Reading the interface of a minibinder for Fas apoptotic inhibitory molecule 1

The starting design is a helical minibinder of 75 residues, modelled with its third and fourth helices against strands and loops of the target, Fas apoptotic inhibitory molecule 1.

Target sequence: TGVNGYGINVIDDESLFNFLYFLFLFLRVALSDGVHRIEFEHGTTTGKRIIIVDGKEVLRRDWMFKLVGKETFNVGKADTKATINIDAVSGFAYEYTLEINGKSLKKYMENRSKVTSTWVLNLDGVDCRVVLEKDTMDVWCNGQNIETAGEFVEDGTETHFSLGDHNCCVKAVSSGKRRDGIIHTLLVDGTEIAECTE

Starting binder: MSNEEIWAIAKRVIRANGRDDIIAAIEAFVASDPDDDDWYSFYLHELRKLVNSGASDQEIFGLSERFYDFVLRKQ

Here is the predicted structure of the unmutated complex.
Amino acid sequence: TGVNGYGINVIDDESLFNFLYFLFLFLRVALSDGVHRIEFEHGTTTGKRIIIVDGKEVLRRDWMFKLVGKETFNVGKADTKATINIDAVSGFAYEYTLEINGKSLKKYMENRSKVTSTWVLNLDGVDCRVVLEKDTMDVWCNGQNIETAGEFVEDGTETHFSLGDHNCCVKAVSSGKRRDGIIHTLLVDGTEIAECTE
Amino acid sequence: MSNEEIWAIAKRVIRANGRDDIIAAIEAFVASDPDDDDWYSFYLHELRKLVNSGASDQEIFGLSERFYDFVLRKQ
């Protein structure tokens, strides 16, 4: 989701004093190890900057001479680099943008859909988010990298792993069309799981 | 360890088995189609697991033979 300084999606929490001097941003970023929440507070007169990732403060500057600039921080178990840019739009307004690994959030999300597949399912009452990173063939479940066993089969590959007592397999086959890529299908105990979009 | 370093290890094993034809076929395959990078990534992922676990040269060569057979089926 994109963010700008005046059209930001925020939780309706304000005080009369604070709404003139602070801006709050709430962002959700889907990575292979999970969906992360980023909270950012900017003091528009003090240059204050607070960044909270998944409920944990990762950066605090209580005062900054410069009211604009960049703040870079890590998100998730793979230390994915995120940068919040603060730019002046006019003499009293700011624009805020987020970059992930050097790309705008929109570009990152577009590219992510090309290089990952995600499945969400419930196993024995537990919600599971399974992610395949297509460029490395790494498989993640609920933020944990999963040990797999791969094999070549006649028309593609199979990547086998276990989730508890469940036998899981990602089958990869050519789509049959050039540039349409490889189709990845998750089977859990022989049942196909529909891919989701995040 | 980079993908290039992992492939270099496999190449040394393949050459030791007298099968430079396997090397040529795999490199041509990867050069020809973007989808082939995904199949190559699968091979490198499995190869990396073997190298990291201390697998024998015979195991590394066996995996490379299976990928070569796969490459031939895909043209």

On binder helix 3, W39 lies against target G156, T157, A172, V173 and I182, and F42 against target M137, G150, E151, F152 and T157. Binder S41, E46 and K49 hydrogen-bond to the target backbone. On helix 4, F67 and F70 meet target F152, while R73 bonds to the backbone of target V153.

Nothing here is measured; every structure and outcome is a computed prediction. Each trial makes substitutions in the parent sequence, meaning the best binder so far, and is compared with it.

Problem: Is the W39L variant predicted to bind the target less well than the parent sequence?

Solution: Yes, far less well. The binder's tryptophan spans the target surface from G156 and T157 to A172 and I182, and with leucine no reliable complex emerges. The smaller side chain probably cannot cover what the broad indole ring does.

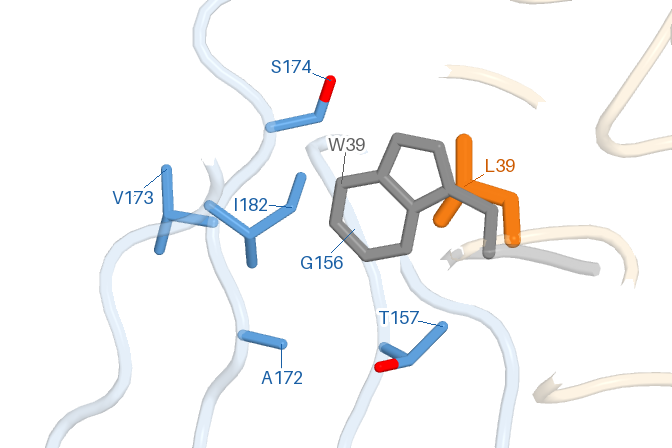
W39L beside target G156, T157, A172 and I182, with the old side chain gray, the new one orange and target residues blue. These views use one predicted model apiece and draw its polar contacts as dashes; a bond that most other predictions lack is treated as absent in the text.

Problem: Would F67M+K74M be a step backward for this binder?

Solution: No, a predicted step forward, and both substitutions enter the parent sequence. On helix 4, M67 keeps the contact with target F152, while M74, like the lysine, only grazes the target. Binder R66 now settles against target F152 and binder R73 against target E154, though binder D35 leaves target G181. Flexible methionine may help the helix seat itself, but neither substitution can be credited alone.

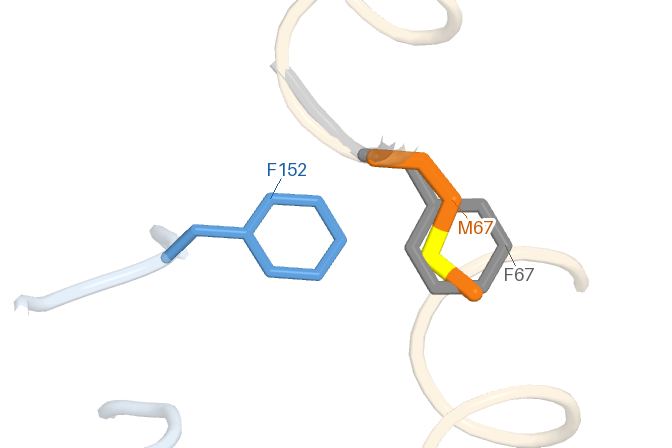
F67M next to target F152.

Problem: Is a colleague right to expect that F42S binds more poorly than the parent sequence?

Solution: Yes, predicted binding is much poorer. Binder F42 sits in the middle of the interface, among target M137, F152 and their neighbours, and the serine variant cannot be placed with confidence. A small polar group presumably leaves that nonpolar surface uncovered.

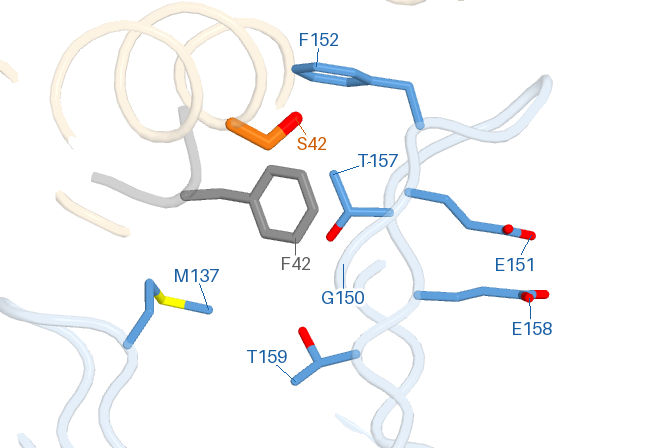
F42S laid onto the parent's pose, with target M137, G150, F152 and T157.

Problem: Where does D35A+M67R land relative to the parent sequence?

Solution: Far below it in the prediction. Binder position 35 stays marginal and R67 still meets target F152, but binder H45 loses a hydrogen bond that the parent makes to target D138. Placing a charge in the nonpolar cluster around F152 is a plausible cost, although the two substitutions are not separated.

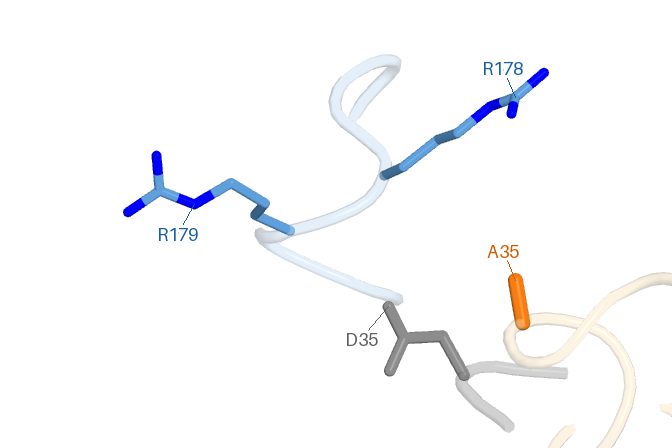
D35A near target R178 and R179.

Problem: Does K49E+M67R render the binder less effective in the model?

Solution: Yes, far less effective. In the parent, binder K49 hydrogen-bonds to the backbone and side chain of target T148, and binder M67 rests on target F152; the variant has no dependable pose. Glutamate cannot donate hydrogen bonds as lysine does, but M67R, shared with the previous trial, could also be responsible.

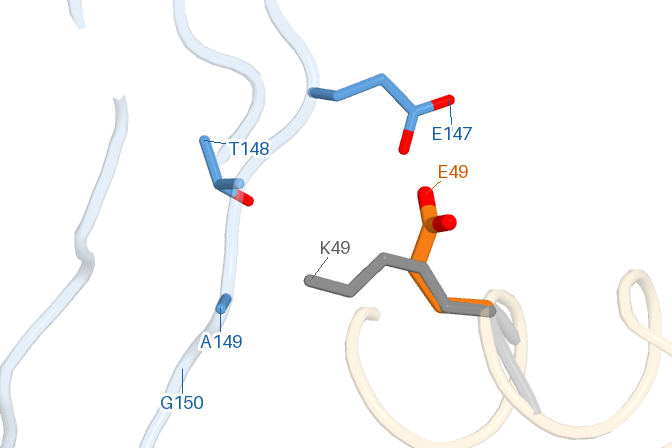
K49E laid onto the parent's pose, with target E147, T148, A149 and G150.

Problem: Is the R66Y variant expected to bind less well than the parent sequence?

Solution: Yes, by a wide margin. Binder R66 leans on target F152 from helix 4, and with tyrosine the model finds no convincing arrangement. That contact alone does not explain so large a loss.

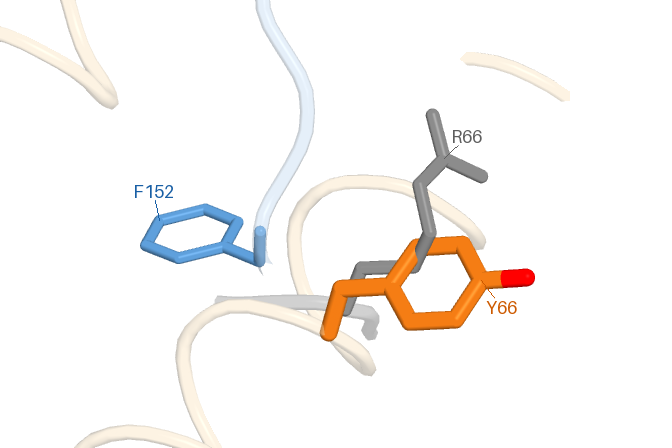
R66Y beside target F152.

Problem: Would D35L+R73E set this binder back?

Solution: Yes, computed binding worsens sharply. Binder L35 gains contact with target R179, but E73 gives up arginine's hydrogen bonds to the backbone of target V153 and E154 and hardly reaches that loop. Repulsion from the acidic target E154 and D155 is a likely contributor, though D35L may share the blame.

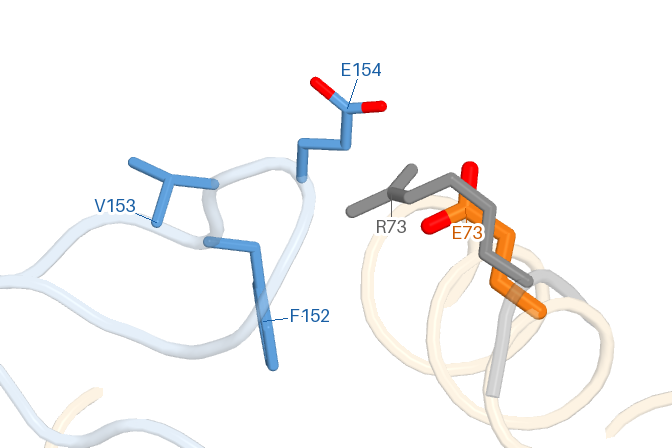
R73E with target F152, V153 and E154.

Problem: A colleague thinks D38E binds more poorly than the parent sequence. Is that true?

Solution: No, it is predicted to bind more strongly, and D38E is carried forward. On helix 3, aspartate lies against target I182 alone. Glutamate also reaches target K134, M137 and H184, and hydrogen-bonds to H184. The charge is unchanged, so the benefit appears to come from the extra reach.

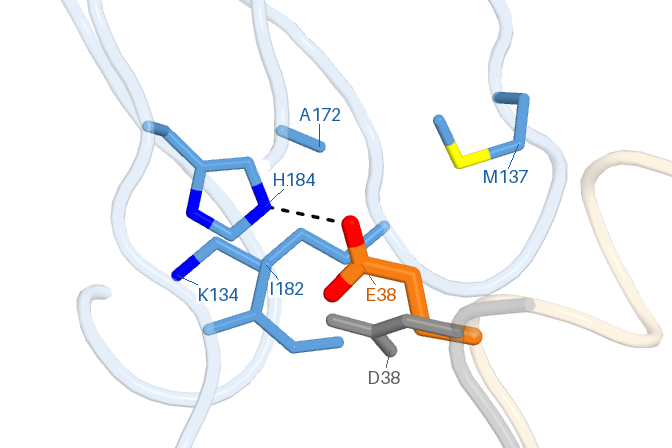
D38E among target K134, M137, I182 and H184.

Problem: Where does F42Q+Q75E fall relative to the parent sequence?

Solution: Far below it, as modelled. The variant has no trustworthy placement on the target. Binder Q75, at the chain's end, has no lasting contact to lose, so suspicion falls on exchanging the central F42 ring for a polar amide, in line with F42S.

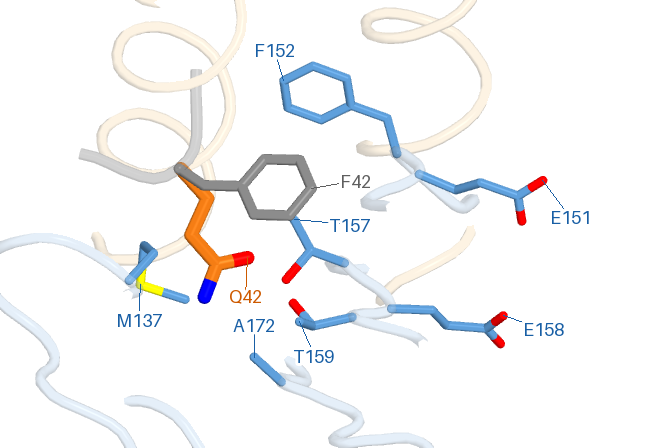
F42Q laid onto the parent's pose, with target M137, E151, F152 and T157.

Problem: Does A16E make the binder less effective at binding the target?

Solution: No, it is predicted to be about equally effective, and the parent sequence stays. This position on binder helix 1 makes no consistent target contact as alanine or glutamate, which probably explains why the added charge matters little.

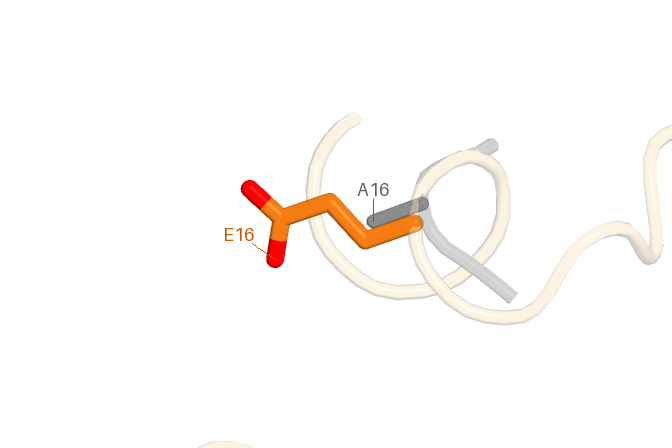
A16E, with no target residue close enough to be drawn.

Problem: Does R66Y+R73H bind less well than the parent sequence in the model?

Solution: Yes, less well. Binder H73 keeps the backbone bond to target E154 but loses the one to V153, perhaps because histidine is shorter. New contacts do not compensate: binder Y66 and L63 press against target F152, and binder D37 forms a salt bridge with target R178. Tyrosine evidently can fit at position 66, yet its earlier result leaves both substitutions suspect.

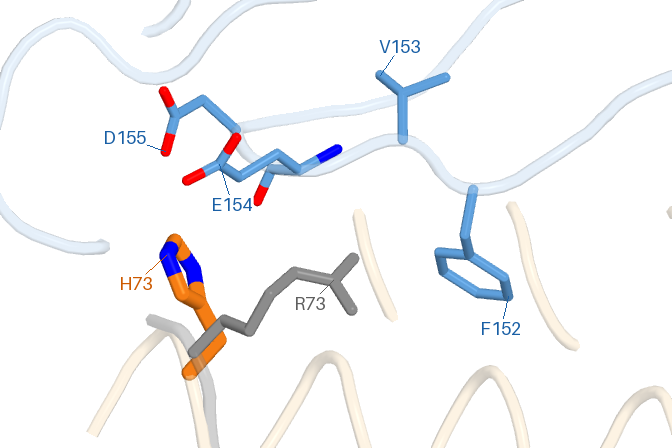
R73H alongside target F152, V153, E154 and D155.

Problem: Would D33S be a step backward?

Solution: No, the prediction is more like standing still, and the substitution is not kept. D33, in a binder loop, only brushes target R179, and serine has no steady partner. Those opposite charges seem to contribute little.

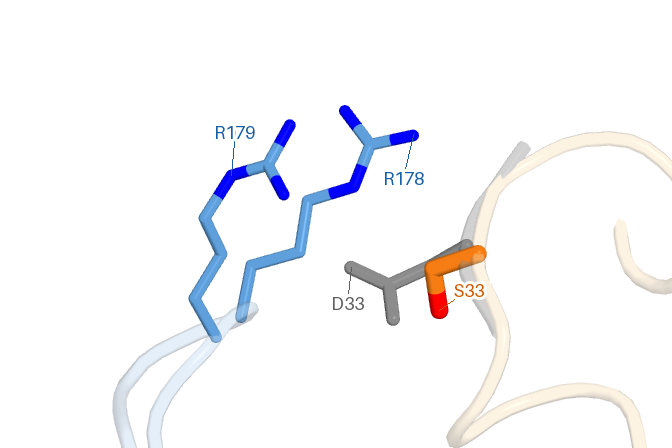
D33S near target R178 and R179.

Problem: Is it true, as a colleague suspects, that E38A binds more poorly than the parent sequence?

Solution: Yes, the prediction agrees. Alanine loses the hydrogen bond to target H184 and the contacts with target K134 and M137, and scarcely reaches I182. This supports the inference that binder position 38 benefits from length and a hydrogen-bonding tip.

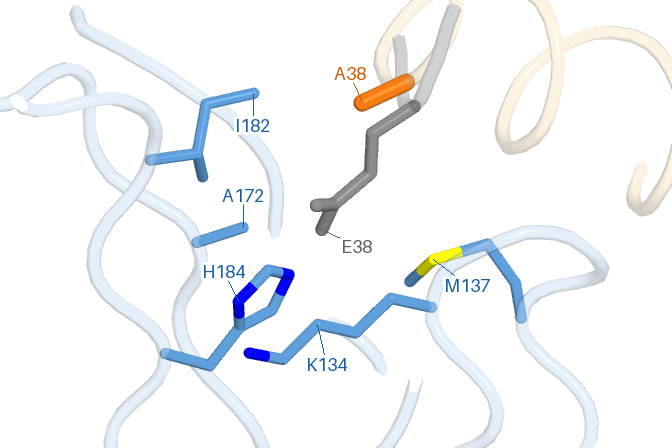
E38A among target K134, M137, I182 and H184.

Problem: Where does R73Y land relative to the parent sequence?

Solution: On par in predicted binding, so arginine stays. Tyrosine trades the backbone bonds to target V153 and E154 for bonds to the backbone of target S174 and G176, and also contacts target D155 and S175. Binder M74 gains contact with target S174 and G176, and binder L63 with target F152. One set of contacts apparently replaces another, so a positive charge is not essential here.

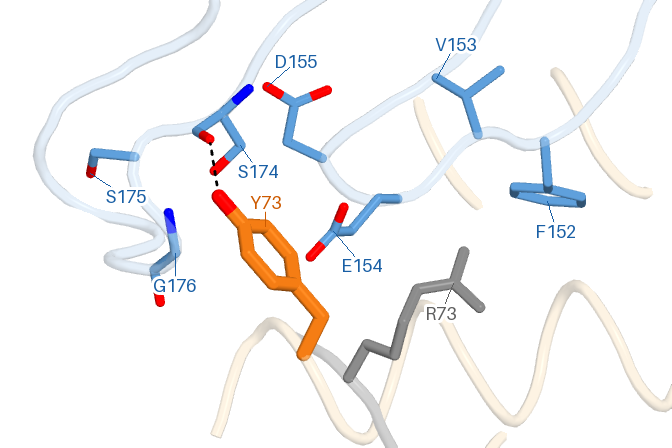
R73Y with target V153, E154, D155, S174 and G176.

Problem: Does D35Y+R66K render the binder less effective?

Solution: No, computed binding is comparable, and the parent sequence is retained. Binder D35 only skirts target R179 through I182, and tyrosine finds no stable contact. Binder K66, like the arginine, just grazes target F152. A salt bridge between binder R73 and target E154 appears, as does contact between binder L63 and target F152, without a net gain.

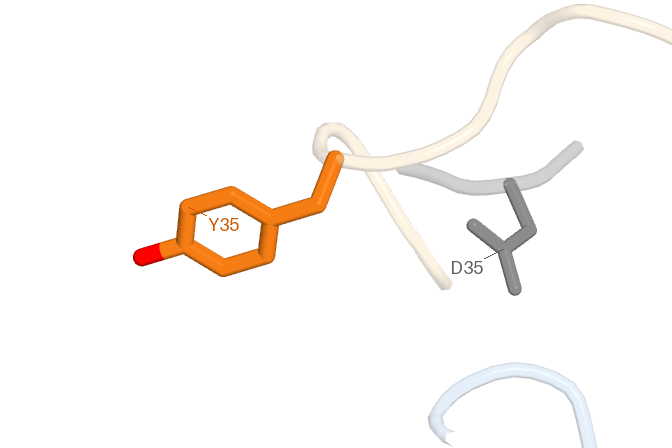
D35Y with the old binder laid onto the new pose and no target residue near enough to draw.

Problem: Is F42K+Y43W predicted to bind less well than the parent sequence?

Solution: Yes, far less well. No credible complex is found. Lysine puts a charge where binder F42 covers target M137 and F152, and enlarging binder Y43, which hardly meets F152, does not rescue it. The other substitutions at position 42 point to the lost ring as the likelier cause.

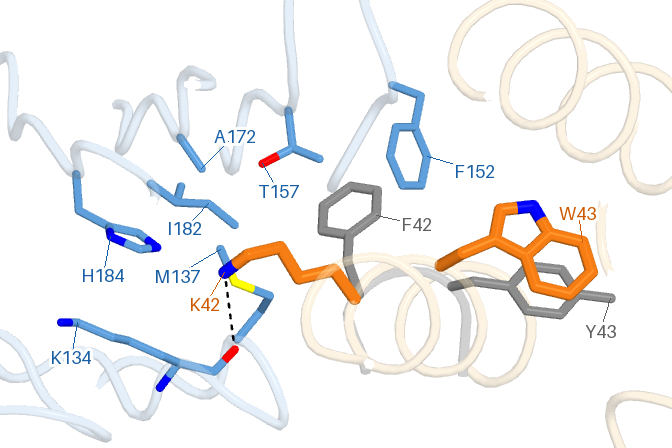
F42K+Y43W with target M137, F152, T157 and I182.

Problem: Would F29D+E46L be a step backward for this binder?

Solution: Yes, predicted binding worsens greatly. The binder shifts, and L46 touches target F17, whereas E46 bonds to the backbone of target G150. Binder E38, H45 and K49 lose their links to target K134, D138 and T148, respectively. Leucine's side chain cannot hydrogen-bond, which may release helix 3. However, F29D on helix 2, despite having no regular target contact, could disturb the binder's own fold.

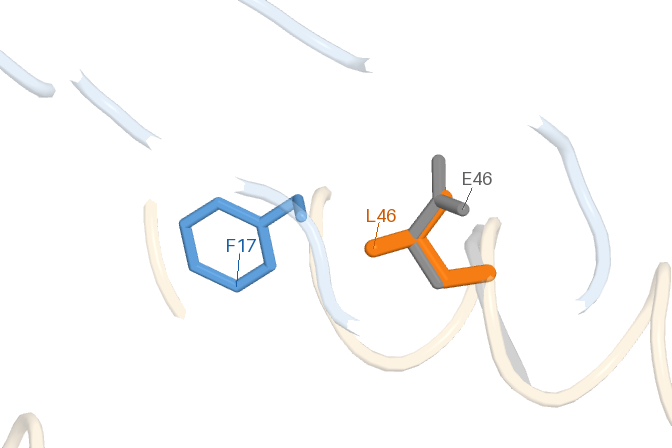
E46L beside target F17, with the old binder laid onto the new pose.

The best design of the series carries D38E+F67M+K74M. It ranks far above the start in predicted binding, and its interface is modelled with confidence.

Final binder: MSNEEIWAIAKRVIRANGRDDIIAAIEAFVASDPDDDEWYSFYLHELRKLVNSGASDQEIFGLSERMYDFVLRMQ

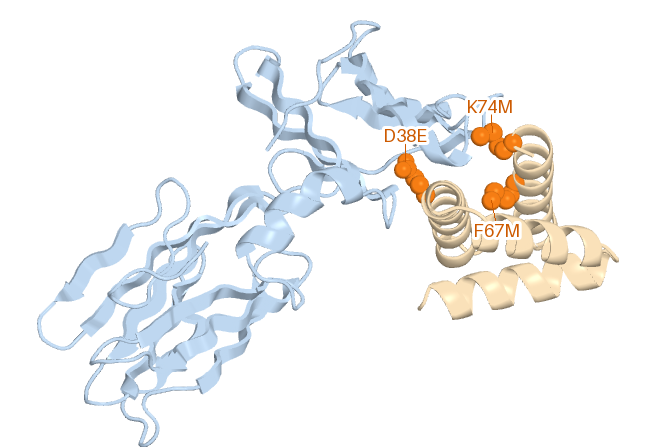
The whole final complex, with the target pale blue, the binder pale orange and the side chains that differ from the start as orange spheres.

For this target, the predictions favor large aromatic side chains at binder positions 39 and 42: tryptophan over target T157, A172 and I182, and phenylalanine between target M137 and F152. Beside them, glutamate at binder position 38 is preferred to aspartate or alanine, apparently because it reaches target H184. The favored pose also keeps hydrogen bonds from binder S41, H45, E46 and K49 to target D135, D138, G150 and T148, respectively, though none is tested alone.

On helix 4, the predictions favor nonpolar M67 and F70 around target F152, with M67 supported only together with M74. Binder position 73 does best with a long side chain that bonds to the target backbone, either arginine or tyrosine. Peripheral binder positions 16, 33 and 35 seem to offer little gain. The predictions argue against shrinking W39, making position 42 polar or charged, and placing tyrosine at 66. With less certainty, since the evidence comes from paired substitutions, they also disfavor arginine at 67, glutamate at 49 or 73, leucine at 46 and aspartate at 29.